Stepwise mutation of a nanobody against a bacterial DUF4258 domain-containing protein

Target sequence: MKPTVDGERIRAAVRQGRLQWHQHALERCLERGISREEIVDVLVKGEIIEVYGQDKPYPSCLMLYVAREVLHVIAALDDDAGICHVITAYRPDLEHFEPGFRKRRK

Starting nanobody (numbered sequentially, like the target): QVQLVQSGGGLVQAGGSLRLSCAASVRINDHYELGWYRQAPGKQRELVADIIRHGITLYADSGKGRFTISRDNAKNTVYLQMNRLKPEDTAVYYCHAAHSFSYGSDAWGQGTQVTVSS

Here is the predicted structure of the unmutated complex.
């Protein structure tokens, strides 16, 4: 059974120019000093660390990429249209995540 | 259309604490990002704390370690607990809600004054 969101489909959507930005996400990224290029790097090169199959209107996931700094991106996938939606992006901290930023603290 | 009604705030001495509340007119759950902003006289409005989908909270450096954002879904309410208040925290505080897919307009609370005396 295929997962509801997978990295290959996210990467395909991005490479085909099917990446949707929302005003709220853009505003948050501006406030947090995260560029669109950095977000694209997470979507293309990152790994899925959590899957949210019950999210509406589309299932979503949390992705991680480690370059000069660690970034998290929440992305939703409209699989029928092949569109990846950027929901938000942020720099994780050790209050919520263990070192490595892949596992939530208990 | 989401409506936000704020309560709390007021005058407090430096070192004191306040808890701000923001009640929503409709159910707010993981489909909304909720935040607190503040605006001091002559300054631009700035983000203080944000609670995003799936239980992640983010804080501006100015309040990190002193402020805690939380949510009570049963009461449709978001809170900002502010401890060890400083005079530079004096501002009008606004709660904010936005749908993750930007459906509809963002919602803003009416604002509440927080004044911290030295």
């Amino acid at each position: 059974m295929k997962p509801t969101v997978d990295g290959e489909r996210i990467r395909a959507a991005v490479r085909q120019g099917r990446l949707q930005w929302h005003q709220h996400a853009l505003e948050r990224c501006l406030e947090r000093g995260i560029s669109r290029e950095e977000i694209v790097d997470v979507l293309v090169k990152g790994e899925i660390i959590e899957v949210y199959g019950q999210d509406k209107p589309y299932p979503s996931c949390l992705m991680l990429y480690v370059a000069r700094e660690v970034l998290h991106v929440i992305a939703a996938l409209d699989d029928d249209a092949g569109i990846c939606h950027v929901i938000t992006a942020y720099r994780p901290d050790l209050e919520h995540f263990e070192p490595g930023f892949r596992k939530r603290r208990k | 259309q989401v409506q936000l009604v704020q309560s709390g705030g007021g005058l407090v001495q430096a070192g004191g604490s306040l808890r701000l509340s923001c009640a929503a007119s409709v159910r707010i759950n993981d489909h909304y990002e909720l935040g607190w902003y503040r605006q001091a006289p002559g300054k631009q409005r700035e983000l203080v704390a944000d609670i995003i989908r799936h239980g992640i909270t983010l804080y501006a450096d100015s309040g990190k370690g002193r402020f805690t954002i939380s949510r009570d879904n049963a009461k449709n309410t978001v809170y900002l607990q502010m401890n060890r208040l400083k005079p530079e925290d004096t501002a009008v505080y606004y709660c904010h809600a936005a749908h993750s897919f930007s459906y509809g307009s963002d919602a803003w609370g009416q604002g509440t004054q927080v004044t911290v005396s030295s």

All structures and binding effects described here were predicted by computation, not measured.

1. The first step combined R53S in the nanobody's CDR2 with S100D in CDR3. R53 had formed a salt bridge with target D55, while S100 had grazed target H22 and I87. The modelled interface was essentially unchanged, and the starting design remained the parent sequence. S53 lost the bridge, but D100 packed on target I87 and nanobody E33 paired with target R32, perhaps compensating.

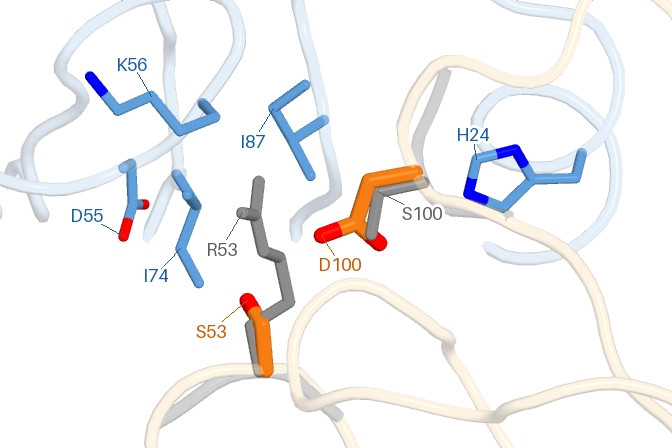
R53S and S100D with target D55, I74 and I87, showing old side chains in gray, new ones in orange and target residues in blue. Only one of the repeated predictions is pictured each time, with dashes for its possible hydrogen bonds; the text follows the consensus of the predictions, so the two can differ.

2. E33T in CDR1 was paired with Y59K in CDR2. E33 had hydrogen-bonded to and packed on target H24; Y59 had brushed target E95. The calculation strongly disfavored the pair. K59 gained a salt bridge to E95, but T33 lost the hydrogen bond, as did framework Y37 with target E31. Threonine was probably too short to replace glutamate.

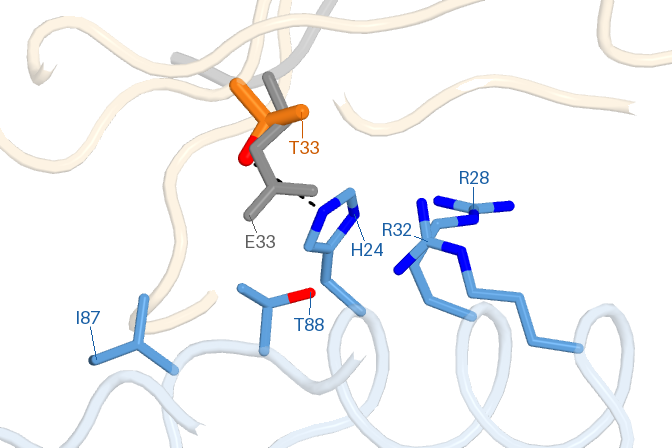
E33T with target H24, R28 and R32.

3. Next came G55Y in CDR2 and F101L in CDR3. G55 had lain at the edge of target R104, and F101 had rested against target H22, P57, Y58, A76, H85 and I87. The modelled interface deteriorated. Y55 reached target H96 and R104, but neighboring nanobody H54 lost its hold on target Y52 and D55. L101 no longer reached Y58, suggesting that leucine filled this pocket less well than a ring.

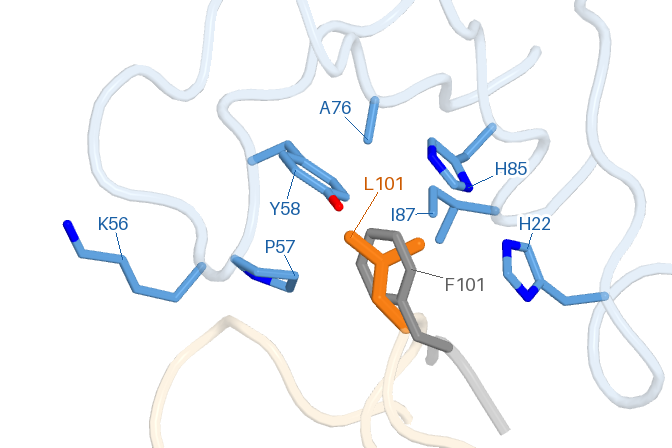
F101L with target H22, P57, Y58, H85 and I87.

4. E33N altered the partner of target H24, while I56F replaced a CDR2 residue that had packed on target Y90 and R104. This design was heavily disfavored by the calculation. Its placement on the target was too uncertain to assign contacts or to blame either mutation.

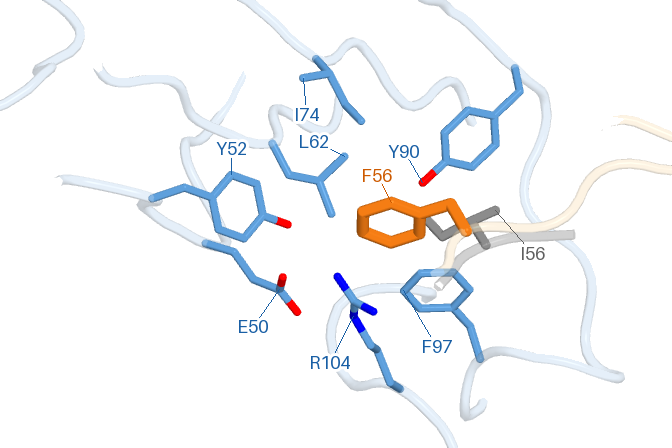
I56F with target Y52, Y90, F97 and R104.

5. R53G and I56A trimmed the side chains that had engaged target D55 and target Y90 and R104, respectively. A large deterioration of the modelled interface followed. G53 made no salt bridge, and A56 kept Y90 but lost R104. Since serine had been tolerated at 53, the likelier causes were reduced packing at 56 or glycine's flexibility.

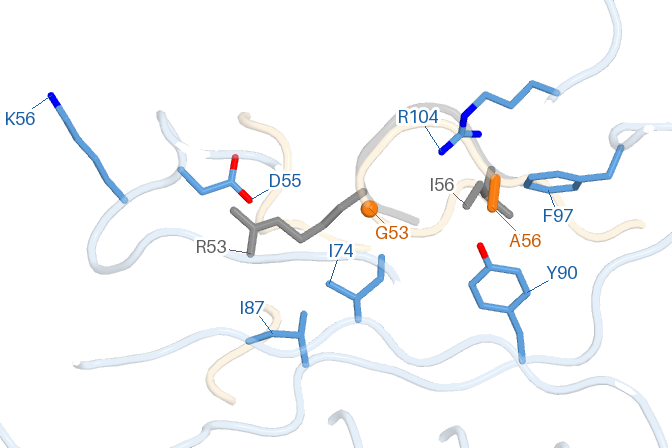
I56A and R53G with target D55, Y90 and R104.

6. D30N changed a CDR1 residue with no stable contact, and F101Y added a hydroxyl to the ring in the target's P57 and Y58 pocket. The modelled interface improved, and this design became the parent sequence. Y101 kept most of the packing and made a backbone hydrogen bond with target H22, while nanobody S102 bonded to the backbone of target Q23. N30 grazed target D55, so removing a nearby negative charge may also have helped.

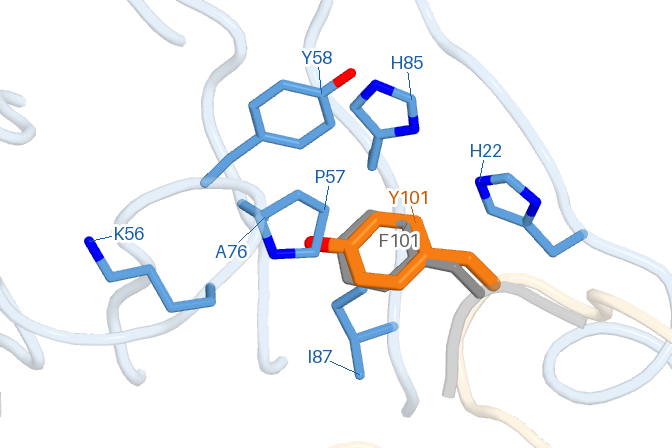
F101Y with target H22, P57, Y58, H85 and I87.

7. This step introduced H31Y, Y101G and S102Y. In CDR1, H31 had packed on target K56 and bonded to its backbone; Y101 had filled the pocket, and S102 had bonded to the target backbone at Q23 and H24. The calculation disfavored the combination. Y31 kept its hydrogen bond, and Y102 took over the vacated pocket. Shifting the ring by one residue apparently preserved packing at the expense of the loop's hydrogen bonds.

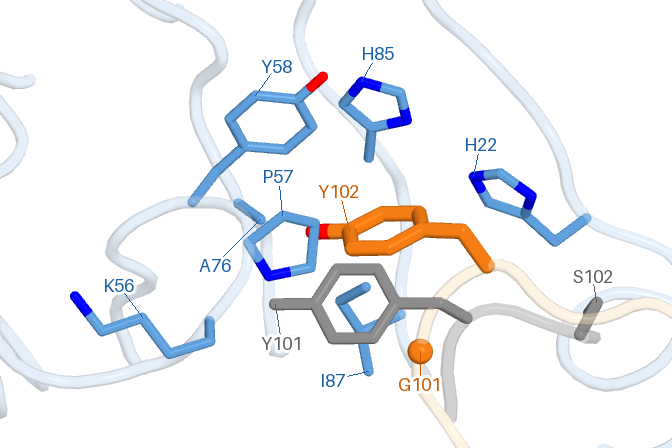
S102Y and Y101G with target H22, P57, Y58 and H85, with the old binder laid onto the new pose.

8. Y101D replaced the pocket-filling ring, and D106E lengthened a CDR3 acid lying near the like-charged target E27. The modelled interface deteriorated sharply. E106 made no stable contact, and D101 packed only on target P57. A short, charged side chain was probably a poor match for this largely aromatic and aliphatic pocket.

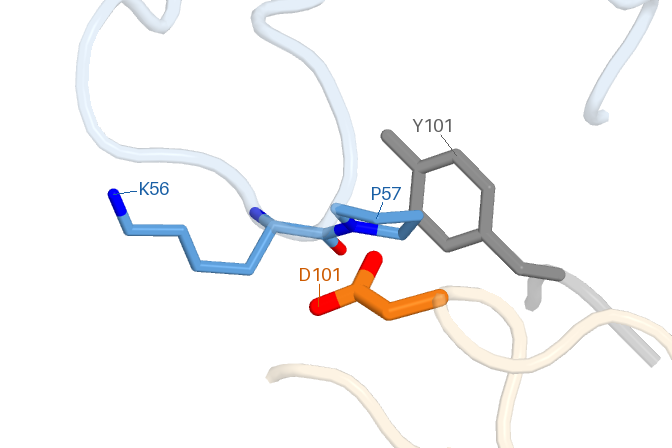
Y101D with target K56 and P57, with the old binder laid onto the new pose.

9. N30D restored the acid at a position that had grazed target D55, and I56P replaced the isoleucine against target Y90 and R104. The pair was disfavored by the calculation. P56 kept Y90 but traded R104 for H96, and nanobody L58 slipped off Y90. Proline may have distorted CDR2, although the restored charge could share the blame.

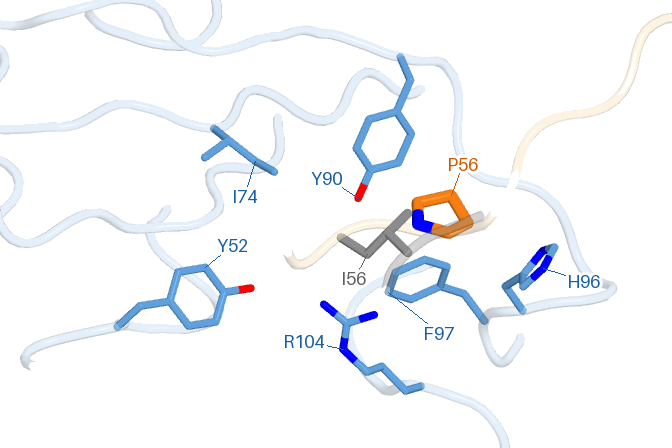
I56P with target Y90, H96 and R104.

10. H31N altered the contact with target K56, and T57L replaced a CDR2 residue hydrogen-bonded to target H96. The calculation favored this design, which was carried forward as the parent sequence. N31 retained the bond to the K56 backbone, and L57 packed on H96. Nanobody I52, R53 and S100 gained packing on target T88, I74 and I87, respectively, suggesting a closer overall fit.

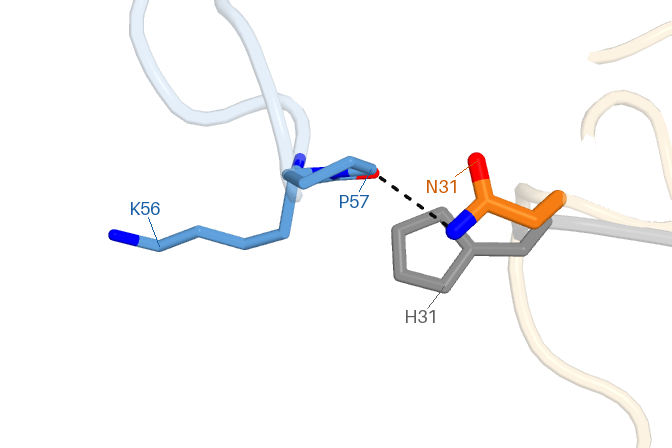
H31N with target K56 and P57.

11. L57P and Y59I changed residues that had, respectively, packed on target H96 and brushed target E95 and H96. The result was a deterioration of the modelled interface. P57 still met H96 and I59 grazed it, but framework K64 lost target D93 and E95, and E33 lost its salt bridge to target R32. The end of CDR2 may have settled differently.

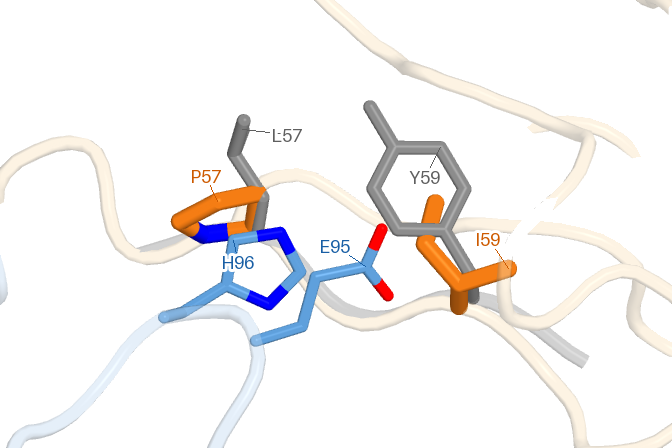
L57P and Y59I with target E95 and H96.

12. Y32F, at a CDR1 position without stable contacts, accompanied D106E, near target E27. The calculation was indifferent, so the parent sequence stood. F32 remained unengaged, and E106 still faced a like charge. This neutrality pointed to Y101D as the main liability in step 8.

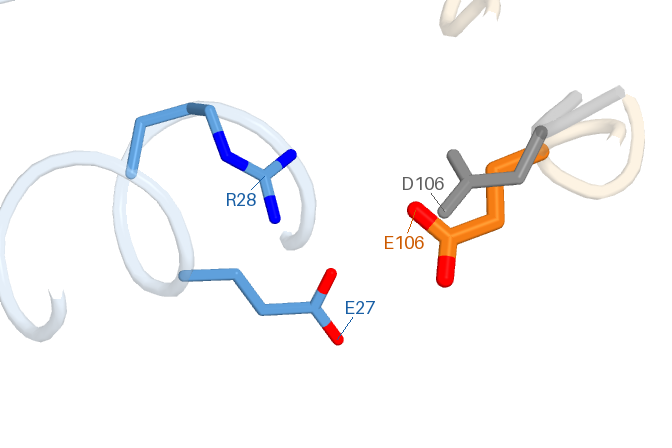
D106E with target E27 and R28.

13. Y32F, at the same unengaged position, was now joined by I52L in CDR2, where isoleucine had packed on target T88 and Y90. The modelled interface held about level, and neither mutation was kept. L52 retained Y90 but lost T88, while nanobody L58 picked up target R32. The similar hydrophobic side chains seemed nearly interchangeable.

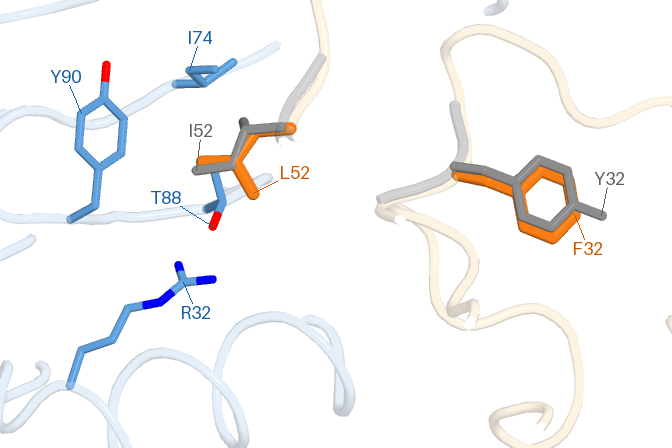
I52L and Y32F with target R32, T88 and Y90.

14. I52L, facing target T88 and Y90, was combined with R53I. R53 had bridged to target D55 and packed on target I74 and I87. The calculation showed no clear preference, leaving the parent sequence in place. L52 met target R32 and Y90, and I53 preserved the packing without the charge. As in step 1, the salt bridge appeared dispensable.

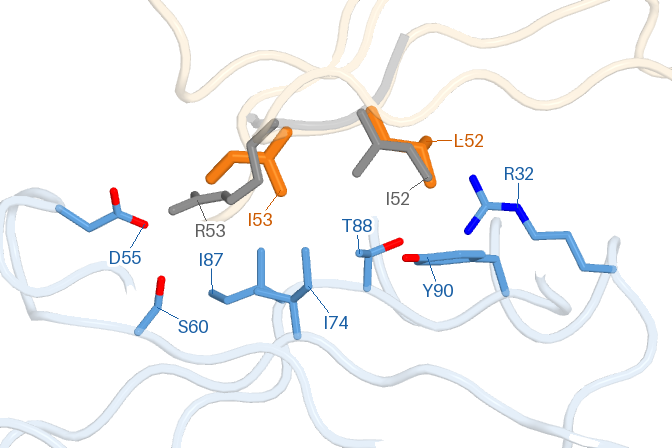
R53I and I52L with target D55, I74, I87 and Y90.

15. Y59W, A98E and S100G were made together. Y59 had brushed target E95 and H96, while in CDR3, A98 had packed on target H24 and S100 on I87. The modelled interface deteriorated greatly. W59 packed on H96 and E98 formed a salt bridge with target R28, but G100 lost I87, and nanobody Y37 lost its hydrogen bonds to target R28 and E31. The new acid may have competed with Y37, or glycine may have loosened the loop.

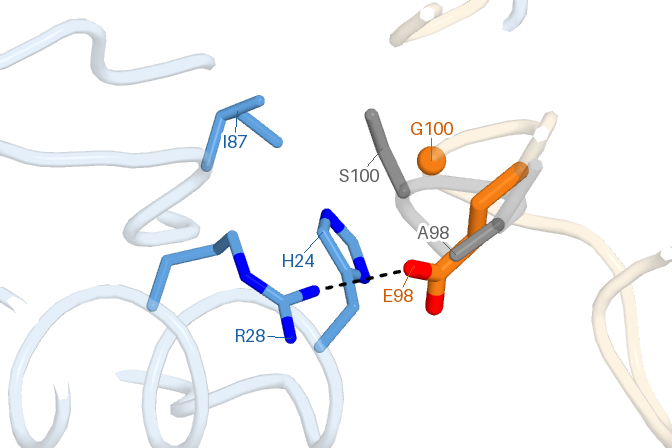
A98E and S100G with target H24, R28 and I87.

16. I52L was tried with G55D and Y103P. I52 had packed on target T88 and Y90, G55 had grazed target R104, and Y103 in CDR3 had packed on target Q23. The design was favored by the calculation and became the parent sequence. L52 and P103 kept those partners, while the nanobody's D55 only skimmed target H96 and R104. The contacts did not explain the gain; an acid near R104 or a stiffer CDR3 may have contributed.

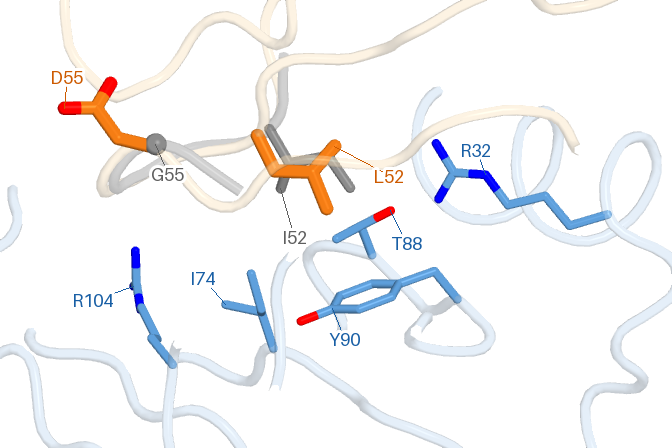
I52L and G55D with target T88, Y90 and R104.

17. L52Y enlarged the residue against target T88 and Y90, and Y101F removed the hydroxyl from the pocket residue. The calculation disfavored this pair. Nanobody Y52 hydrogen-bonded to target R32 and T88 but left Y90, and F101 lost target H22. The salt bridge from E33 to R32 also disappeared, so the larger side chain at 52 may have disturbed an existing polar network.

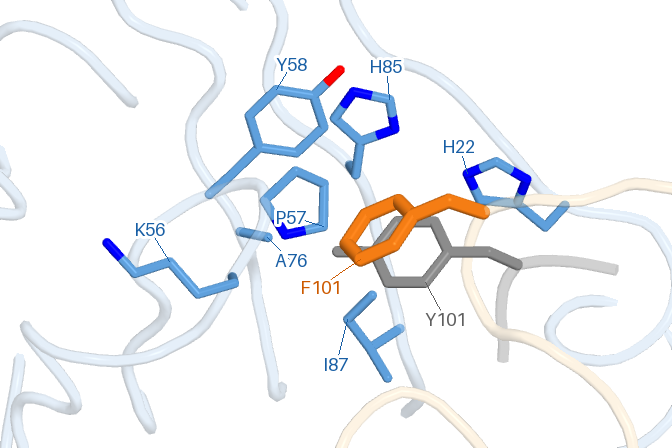
Y101F with target H22, P57, Y58, H85 and I87.

The best design came from step 16 and carried D30N, H31N, I52L, G55D, T57L, F101Y and Y103P. Its interface was confidently modelled and was greatly favored over that of the starting nanobody.

Final sequence: QVQLVQSGGGLVQAGGSLRLSCAASVRINNNYELGWYRQAPGKQRELVADILRHDILLYADSGKGRFTISRDNAKNTVYLQMNRLKPEDTAVYYCHAAHSYSPGSDAWGQGTQVTVSS

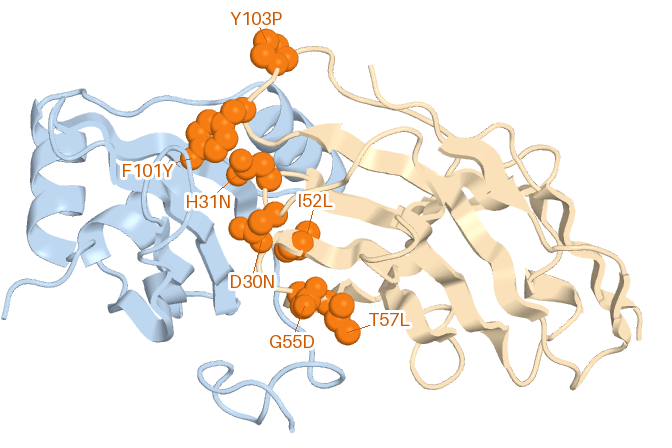
The whole final complex, with the target in pale blue, the binder in pale orange and side chains that differ from the start as orange spheres.

Against this target, the predictions favored an aromatic ring at nanobody position 101, preferably tyrosine, in the pocket of target H22, P57, Y58, H85 and I87. They also favored aliphatic CDR2 side chains, with L52, I56 and L58 against target Y90 and L57 against target H96. Polar residues completed the interface: nanobody E33 met target H24 and R32, D50 met R32, Y37 met E31, N30 and H54 met D55, and N31 met the K56 backbone. Position 53 tolerated serine or isoleucine, and conservative changes at 32 and 106 mattered little.

Designs were disfavored when they shortened E33, replaced I56 or Y59, removed the ring at 101, or put proline at 56 or 57 or tyrosine at 52 or 55. Because mutations were always tested in groups, these individual preferences remain inferences. New salt bridges did not rescue designs that lost established contacts, so the predictions favored keeping the pocket filled and the polar network intact.